The target was the putative rad60/SUMO-like domain, ubiquitin-related domain protein from Helianthus annuus.

Target sequence: MDNKISESGDSIKVIVKDQHDVKMYFMMKKDVPVKKLLLDYCRRQRLVFREVNFLLNGSRFQPHLTPNELEMETGDEFEAMSPVLGGAGA

Starting minibinder sequence: EEEEEEEEEIEFEGDNGSTLTLSKTEDGFFVLQLSKKLSESELRELLRVLQNYPDKFKKKKKKIDEKEYKEMIKFAIDVIKDILKELEAQ

Modelled complex:
Amino acid sequence: MDNKISESGDSIKVIVKDQHDVKMYFMMKKDVPVKKLLLDYCRRQRLVFREVNFLLNGSRFQPHLTPNELEMETGDEFEAMSPVLGGAGA
Amino acid sequence: EEEEEEEEEIEFEGDNGSTLTLSKTEDGFFVLQLSKKLSESELRELLRVLQNYPDKFKKKKKKIDEKEYKEMIKFAIDVIKDILKELEAQ
């Protein structure tokens, strides 16, 4: 009995915003690692993923986890905190 | 001229130089990007165009699945409505 179709109901809307409060909106599946979304964000913004500090709703998280594993909901926000060019030396 | 693989991308350009870019990634994400913060009136104009002329930006040369195109447009409409709701609540 295969009368359930669950694929279309397993997506969420997710926001990534930068330090200027400019937002990019994504629709992604809840079983895909959030790192793939953040890599796509970095490519579009010409950022290097390793150099950007991402927070999920203000907290640290493991990028290899999926929205299901992170218990994300539609409307959750990543903040992209790019390093400021001023940390010279050391 | 070189042929490059491109993501499916729709660009809307408002009268004041505002842009909305709507894409589908190779990983199956829908992505909506605004070039800058848009005013309420600009957002309402974008919404009106998407609702009344959804096929205006469809390119016949690109083989977009029609279901997927409609889903991308619906995603954009939903995002703009959410943004407008947030502006009105402030």

The structures and the effect of every sequence change came from computational prediction, and none was measured.

Given F75M, in the binder's second helix, the model expected greatly diminished binding. Phe75 had rested against Lys13, Tyr25, Phe26 and Met27 of the target, and methionine still reached all but the lysine. With so much contact retained, the likely difference was shape, a flexible chain filling the site less well than a flat ring. The starting design remained the running best.

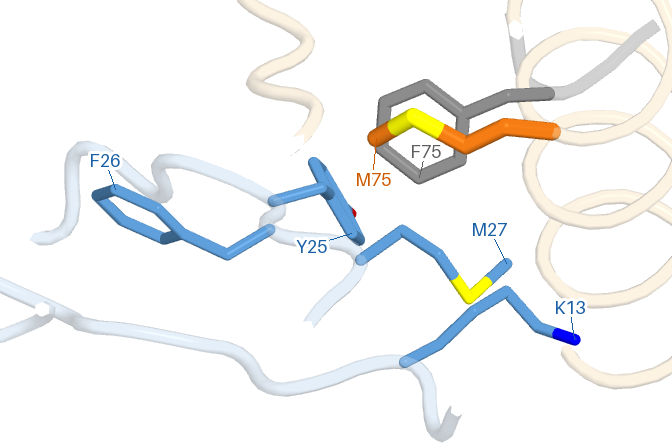
F75M, with the old side chain in gray, the new one in orange, and target residues Lys13, Tyr25, Phe26 and Met27 in blue. These views use one predicted model apiece and draw its polar contacts as dashes; only those that persist from model to model count as bonds in the text.

Introduced into the running best, F29Q/V79A produced a large loss in predicted binding. On the binder's third strand, Phe29 had covered the target's Met28, Val32, Lys36 and Leu37, of which glutamine kept only Met28. Ala79, in the second helix, still touched target Tyr25, and binder Ser23 gained a hydrogen bond to target Arg44. Both edits removed nonpolar surface, so either could have been responsible.

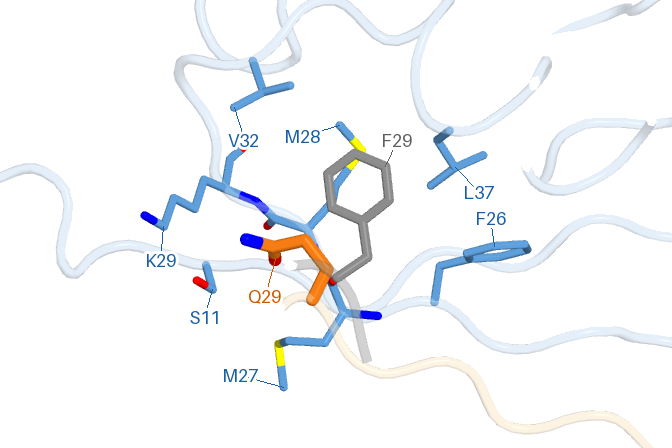
F29Q among target residues including Phe26, Met28, Val32 and Leu37.

The E7N design came next, and its predicted binding was on par with that of the running best. Glu7, in a binder loop, had formed salt bridges with the target's Arg43 and Arg44 while lying near its Asp40. Asparagine made no lasting contact, so perhaps the lost attraction and the relieved repulsion cancelled. The edit was not kept.

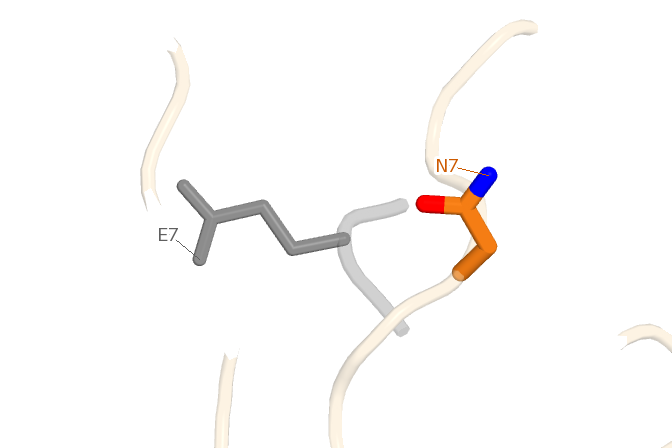
E7N, with the old binder laid onto the new pose and no target residue near enough to draw.

With I83W, the model expected diminished binding. Ile83, in the binder's second helix, had leaned on target Tyr25, whereas tryptophan found no stable partner on the target. The indole was probably too bulky to take the same place, so a larger hydrophobe gave less contact.

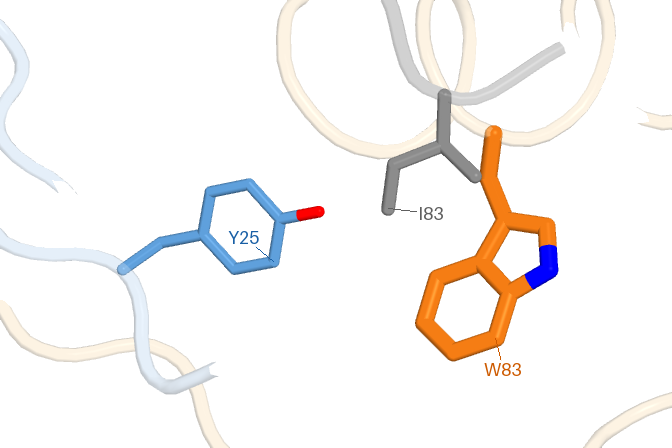
I83W shown with target Tyr25.

Placed in the running best, V31I produced a loss in computed binding. Valine and isoleucine at this third-strand position both lay against the target's Met24, Phe26 and Arg44, and binder Glu7 even ceased to sit near the like charge of target Asp40. The contacts did not explain the loss, although a snug site might have lacked room for another carbon.

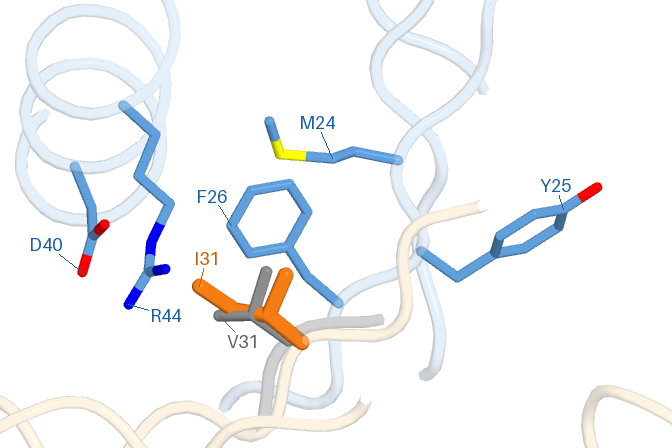
V31I with target residues Met24, Tyr25, Phe26, Asp40 and Arg44.

For the L34R/I83V design, modelled binding was weaker than that of the running best. Leu34, on the third strand, had only grazed target Tyr25, and arginine held no contact at all. Binder Val83 still met the tyrosine, but binder Leu32 no longer packed against it. Thinner cover over that ring may have outweighed a new hydrogen bond from binder Gln33 to target Arg44, though the two edits could not be separated.

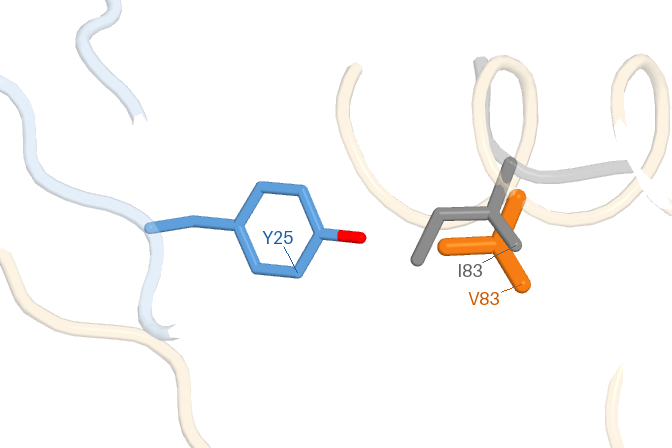
I83V shown with target Tyr25.

Given E7D, binding was expected to be essentially unaltered. Aspartate kept the charge on a shorter side chain, yet gave up both the salt bridges to target Arg43 and Arg44 and the approach to target Asp40. Together with the asparagine result, this suggested that the loop's charged contacts were worth little on balance. Glu7 stayed in the binder.

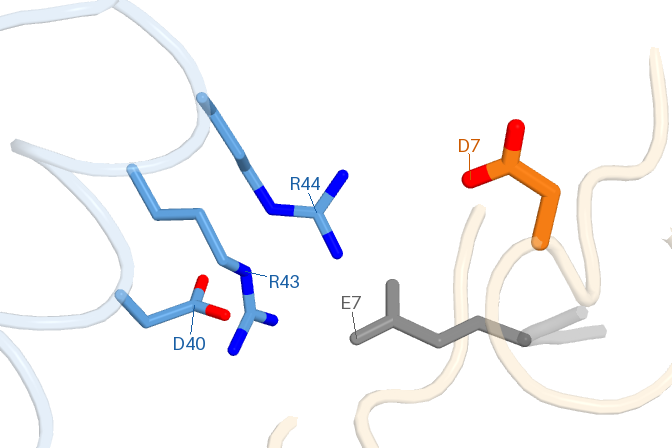
E7D with target residues Asp40, Arg43 and Arg44.

Introducing V79L into the running best brought a steep fall in predicted binding. Leucine contacted target Tyr25 as valine had, but its binder neighbours rearranged: Leu34 settled against the tyrosine and Phe75 lost touch with it. The longer side chain plausibly disturbed the fit between the second helix and this ring.

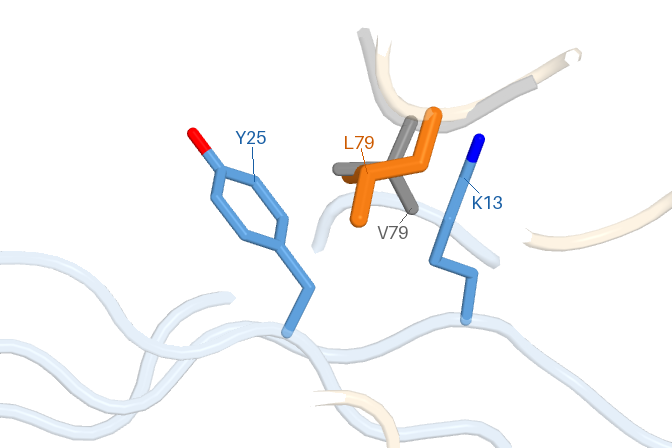
V79L with target residues Lys13 and Tyr25.

When the E42F design was assessed, its predicted binding was stronger than that of the running best. Position 42 lay in the binder's first helix, and neither glutamate nor phenylalanine engaged the target consistently. Binder Glu7 no longer sat near target Asp40, but that had happened in other designs without benefit, so the contacts left the gain unexplained. E42F was carried forward in the new running best.

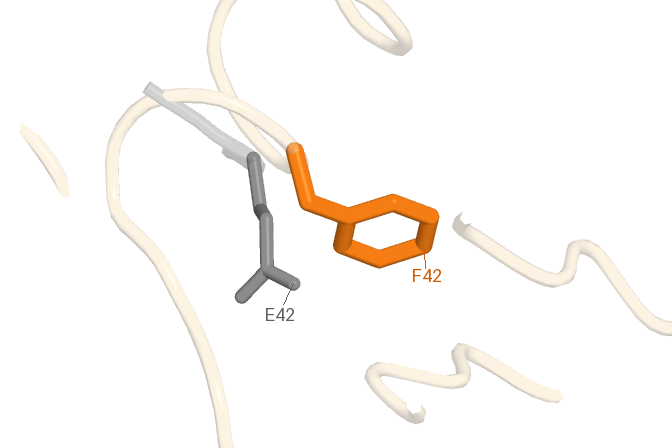
E42F, with the old binder superimposed on the new pose and no target residue within drawing range.

Given L32E, the model expected much poorer binding. Binder Leu32 had held target Tyr25 both through a hydrogen bond between backbones, as in a shared sheet, and through its side chain. Glutamate kept only the backbone bond, and a carboxylate in these largely nonpolar surroundings was probably costly. A new salt bridge from binder Asp78 to target Lys13 did not compensate.

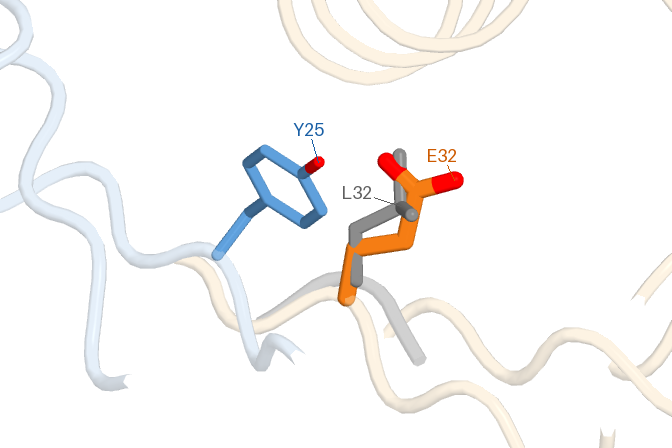
L32E shown with target Tyr25.

Added to the running best, F75Y produced a large loss in modelled binding. The new tyrosine hydrogen-bonded to the backbone of target Tyr25, but of phenylalanine's packing partners it retained only target Met27. Accommodating the hydroxyl apparently drew the ring out of its seat. New contacts from binder Ser23 to target Arg44 and from binder Leu34 to target Tyr25 were not enough to offset the change.

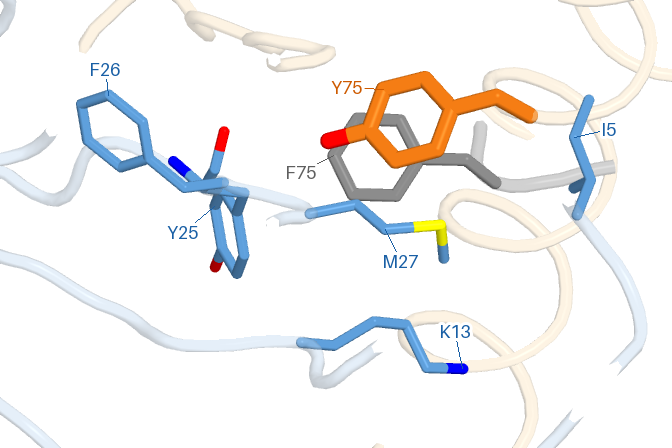
F75Y with target residues Ile5, Lys13, Tyr25, Phe26 and Met27.

The F29V design followed, with computed binding about level with that of the running best. Valine kept target Met28 and picked up target Phe26, while giving up the target's Val32, Lys36 and Leu37. Asp27, in the adjoining binder loop, now lay against that lysine and formed a salt bridge with it. A smaller hydrophobe thus seemed adequate, perhaps with the loop's help, but the edit was not adopted.

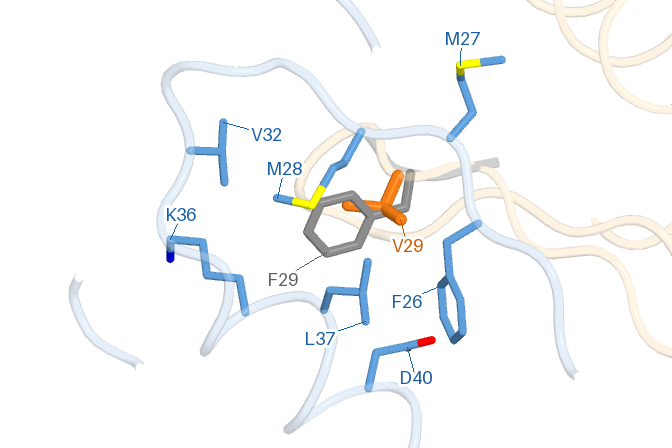
F29V among target residues including Phe26, Met28, Val32, Lys36 and Leu37.

With L32R/V79T, the model expected sharply diminished binding. Binder Leu32 and Val79 had both pressed on target Tyr25, and the edits replaced them with a charged and a polar side chain. The binder could no longer be placed reliably on the target, so there were no new contacts to interpret, and disruption of that nonpolar patch remained only a reasonable guess.

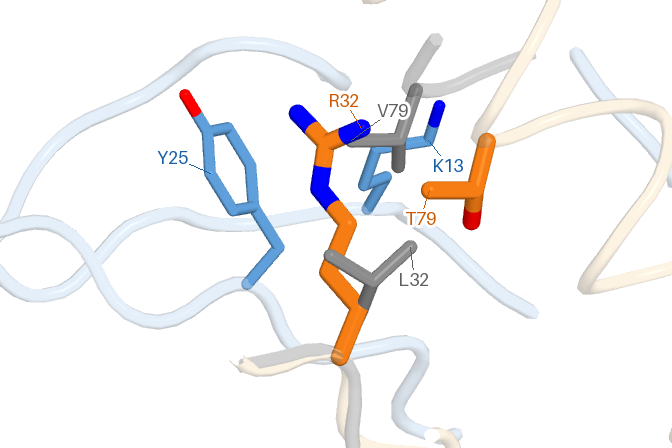
L32R/V79T with target residues Lys13 and Tyr25.

Introduced into the running best, S23A produced no net change in predicted binding. Ser23, on the binder's second strand, had only brushed target Arg44, and alanine did the same. The hydroxyl had bonded to that arginine in some other designs, but it appeared dispensable here. Serine was retained.

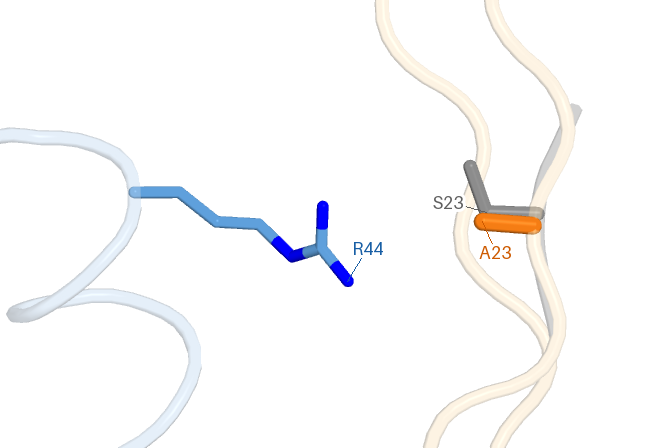
S23A shown with target Arg44.

For the V79Y design, predicted binding was weaker than that of the running best. Where valine had met only target Tyr25, tyrosine also reached the target's Lys13 and Ile15 and hydrogen-bonded to the backbone of its Val14. Binder Glu7 also paired with target Arg43, close to target Asp40. The added contacts may have partly repaid the cost of a larger side chain, which would explain why tyrosine did less harm than leucine had.

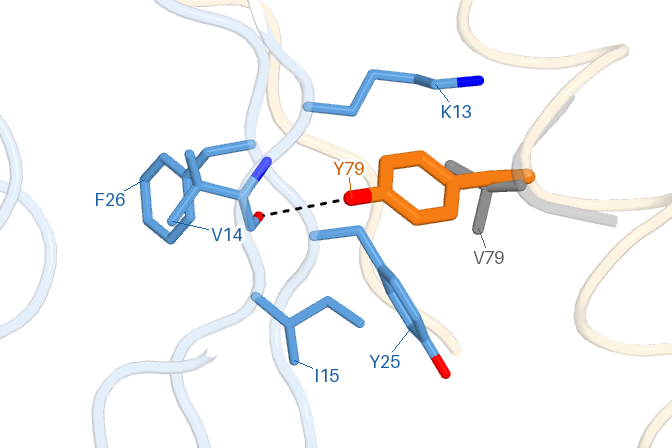
V79Y with target residues Lys13, Val14, Ile15, Tyr25 and Phe26.

Given L32R/V79I, the model expected far weaker binding. Binder Arg32 abandoned both the backbone bond and the packing with target Tyr25, instead touching target Met24 and hydrogen-bonding to target Gln45. Binder Ile79 lay against the target's Lys13 and Tyr25. The whole binder shifted, and despite some new contacts nearby, its Phe29 left the target's Met28, Val32 and Lys36. Disturbed strand pairing was a plausible cause, although neither edit was tried alone.

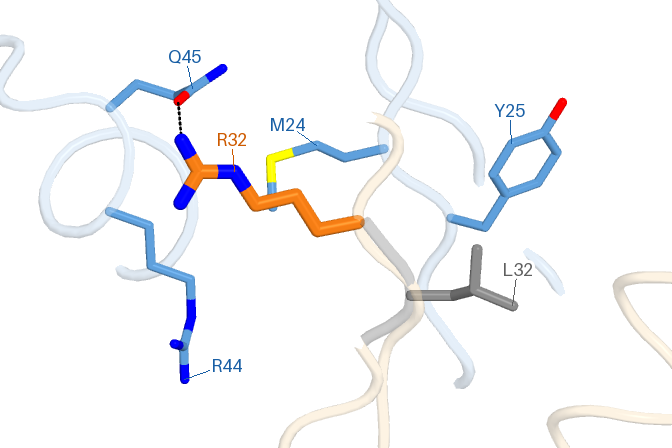
L32R with target residues Met24, Tyr25, Arg44 and Gln45.

Built into the running best, F30E/F75M produced a heavy loss in computed binding. On the third strand, Glu30 preserved phenylalanine's backbone hydrogen bond and side-chain contact with target Met27, while binder Met75 again missed target Lys13. F75M alone had been very damaging in the starting design and could have sufficed here, leaving the glutamate's own effect unknown.

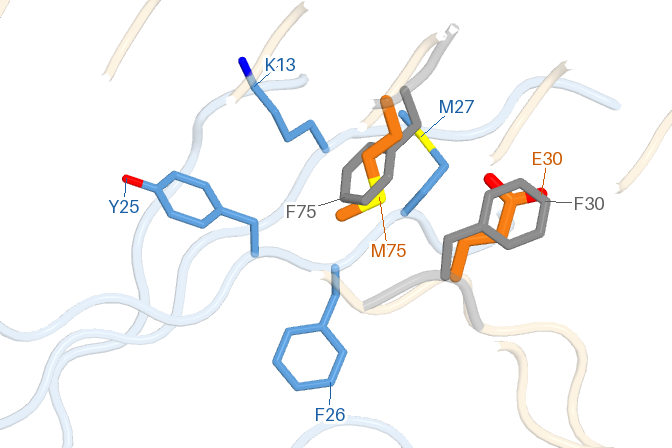
F30E/F75M with target residues Lys13, Tyr25, Phe26 and Met27.

The V31Q/L32V design was assessed next, and its modelled binding was far below that of the running best. Binder Gln31 kept valine's target partners, Met24, Phe26 and Arg44, but brought an amide to a mostly greasy site. Binder Val32 kept the backbone bond to target Tyr25 without packing on it, while binder Leu34 gained that contact. Either the added polarity or the shorter side chain could have spoiled the strand's fit.

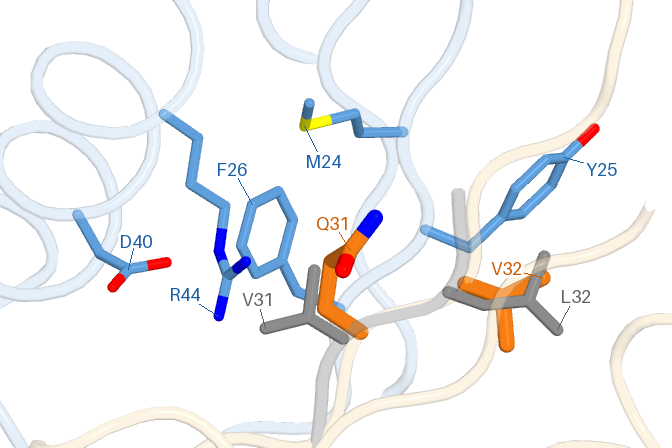
V31Q/L32V with target residues Met24, Tyr25, Phe26, Asp40 and Arg44.

Given F29I/L34P, the model expected improved binding. Binder Ile29 gave up target Val32 but gained Phe26 and kept Met28, Lys36 and Leu37 there, while binder Asp27 paired with the lysine and binder Glu7 with target Arg43. Further along the third strand, Pro34 sat against target Tyr25, which leucine had merely skimmed, and binder Leu32 ceased to pack on it. Proline often stacks well on aromatic rings, and isoleucine suits strands, but neither edit could be credited alone. Both were carried forward.

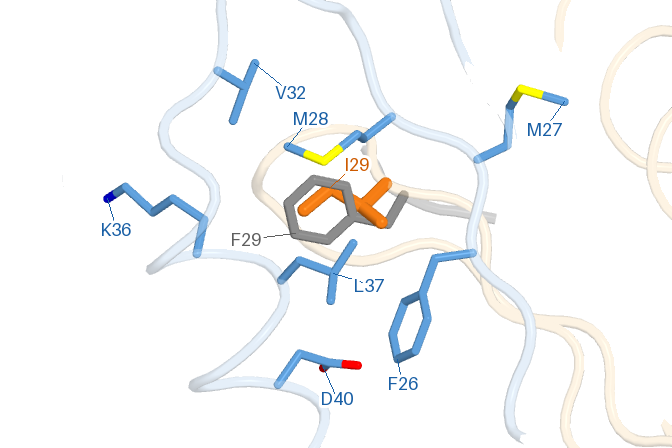
F29I among target residues including Phe26, Met28, Lys36 and Leu37.

The best design overall thus carried F29I/L34P/E42F. Its predicted binding was far better than that of the starting design, and its interface was modelled with confidence.

Final sequence: EEEEEEEEEIEFEGDNGSTLTLSKTEDGIFVLQPSKKLSESFLRELLRVLQNYPDKFKKKKKKIDEKEYKEMIKFAIDVIKDILKELEAQ

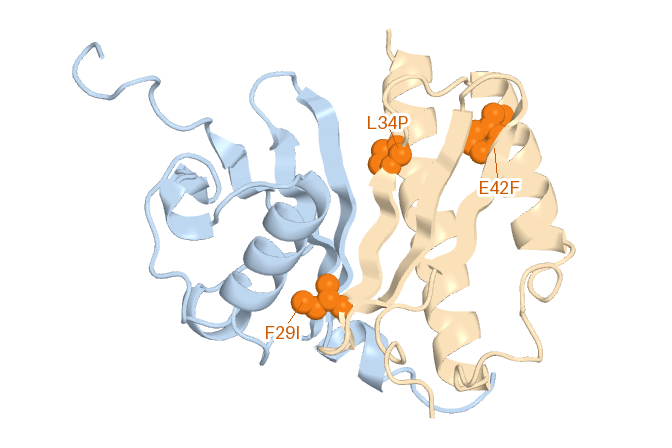
The whole final complex, with the target in pale blue, the binder in pale orange, and the side chains of F29I/L34P/E42F as orange spheres.

Taken together, the predictions favored a binder that paired a strand with the target's own, with backbone bonds from binder positions 30 and 32 to target Met27 and Tyr25, and close-fitting nonpolar side chains on both faces. On one face, binder position 31 did best as valine, against target Met24, Phe26 and Arg44. Binder position 29 was more tolerant, accepting phenylalanine, valine or isoleucine beside target Met28. On the other face, the favored arrangement surrounded target Tyr25 with the binder's Leu32, Phe75, Val79 and Ile83, joined by Pro34 in the design that also carried Ile29.

Around this core, the best model had the binder's Glu7, Asp27 and Glu86 paired with target Arg43, Lys36 and Lys23 respectively, and its Asp78 and Asp82 with target Lys13. Of these acidic residues only Glu7 was varied, to little effect. Phenylalanine at binder position 42 was favored for no reason visible at the interface. The predictions argued against charge at binder position 32, methionine or tyrosine at 75, and extra bulk at 31, 79 or 83, even where the new side chain added a hydrogen bond or reached more of the target.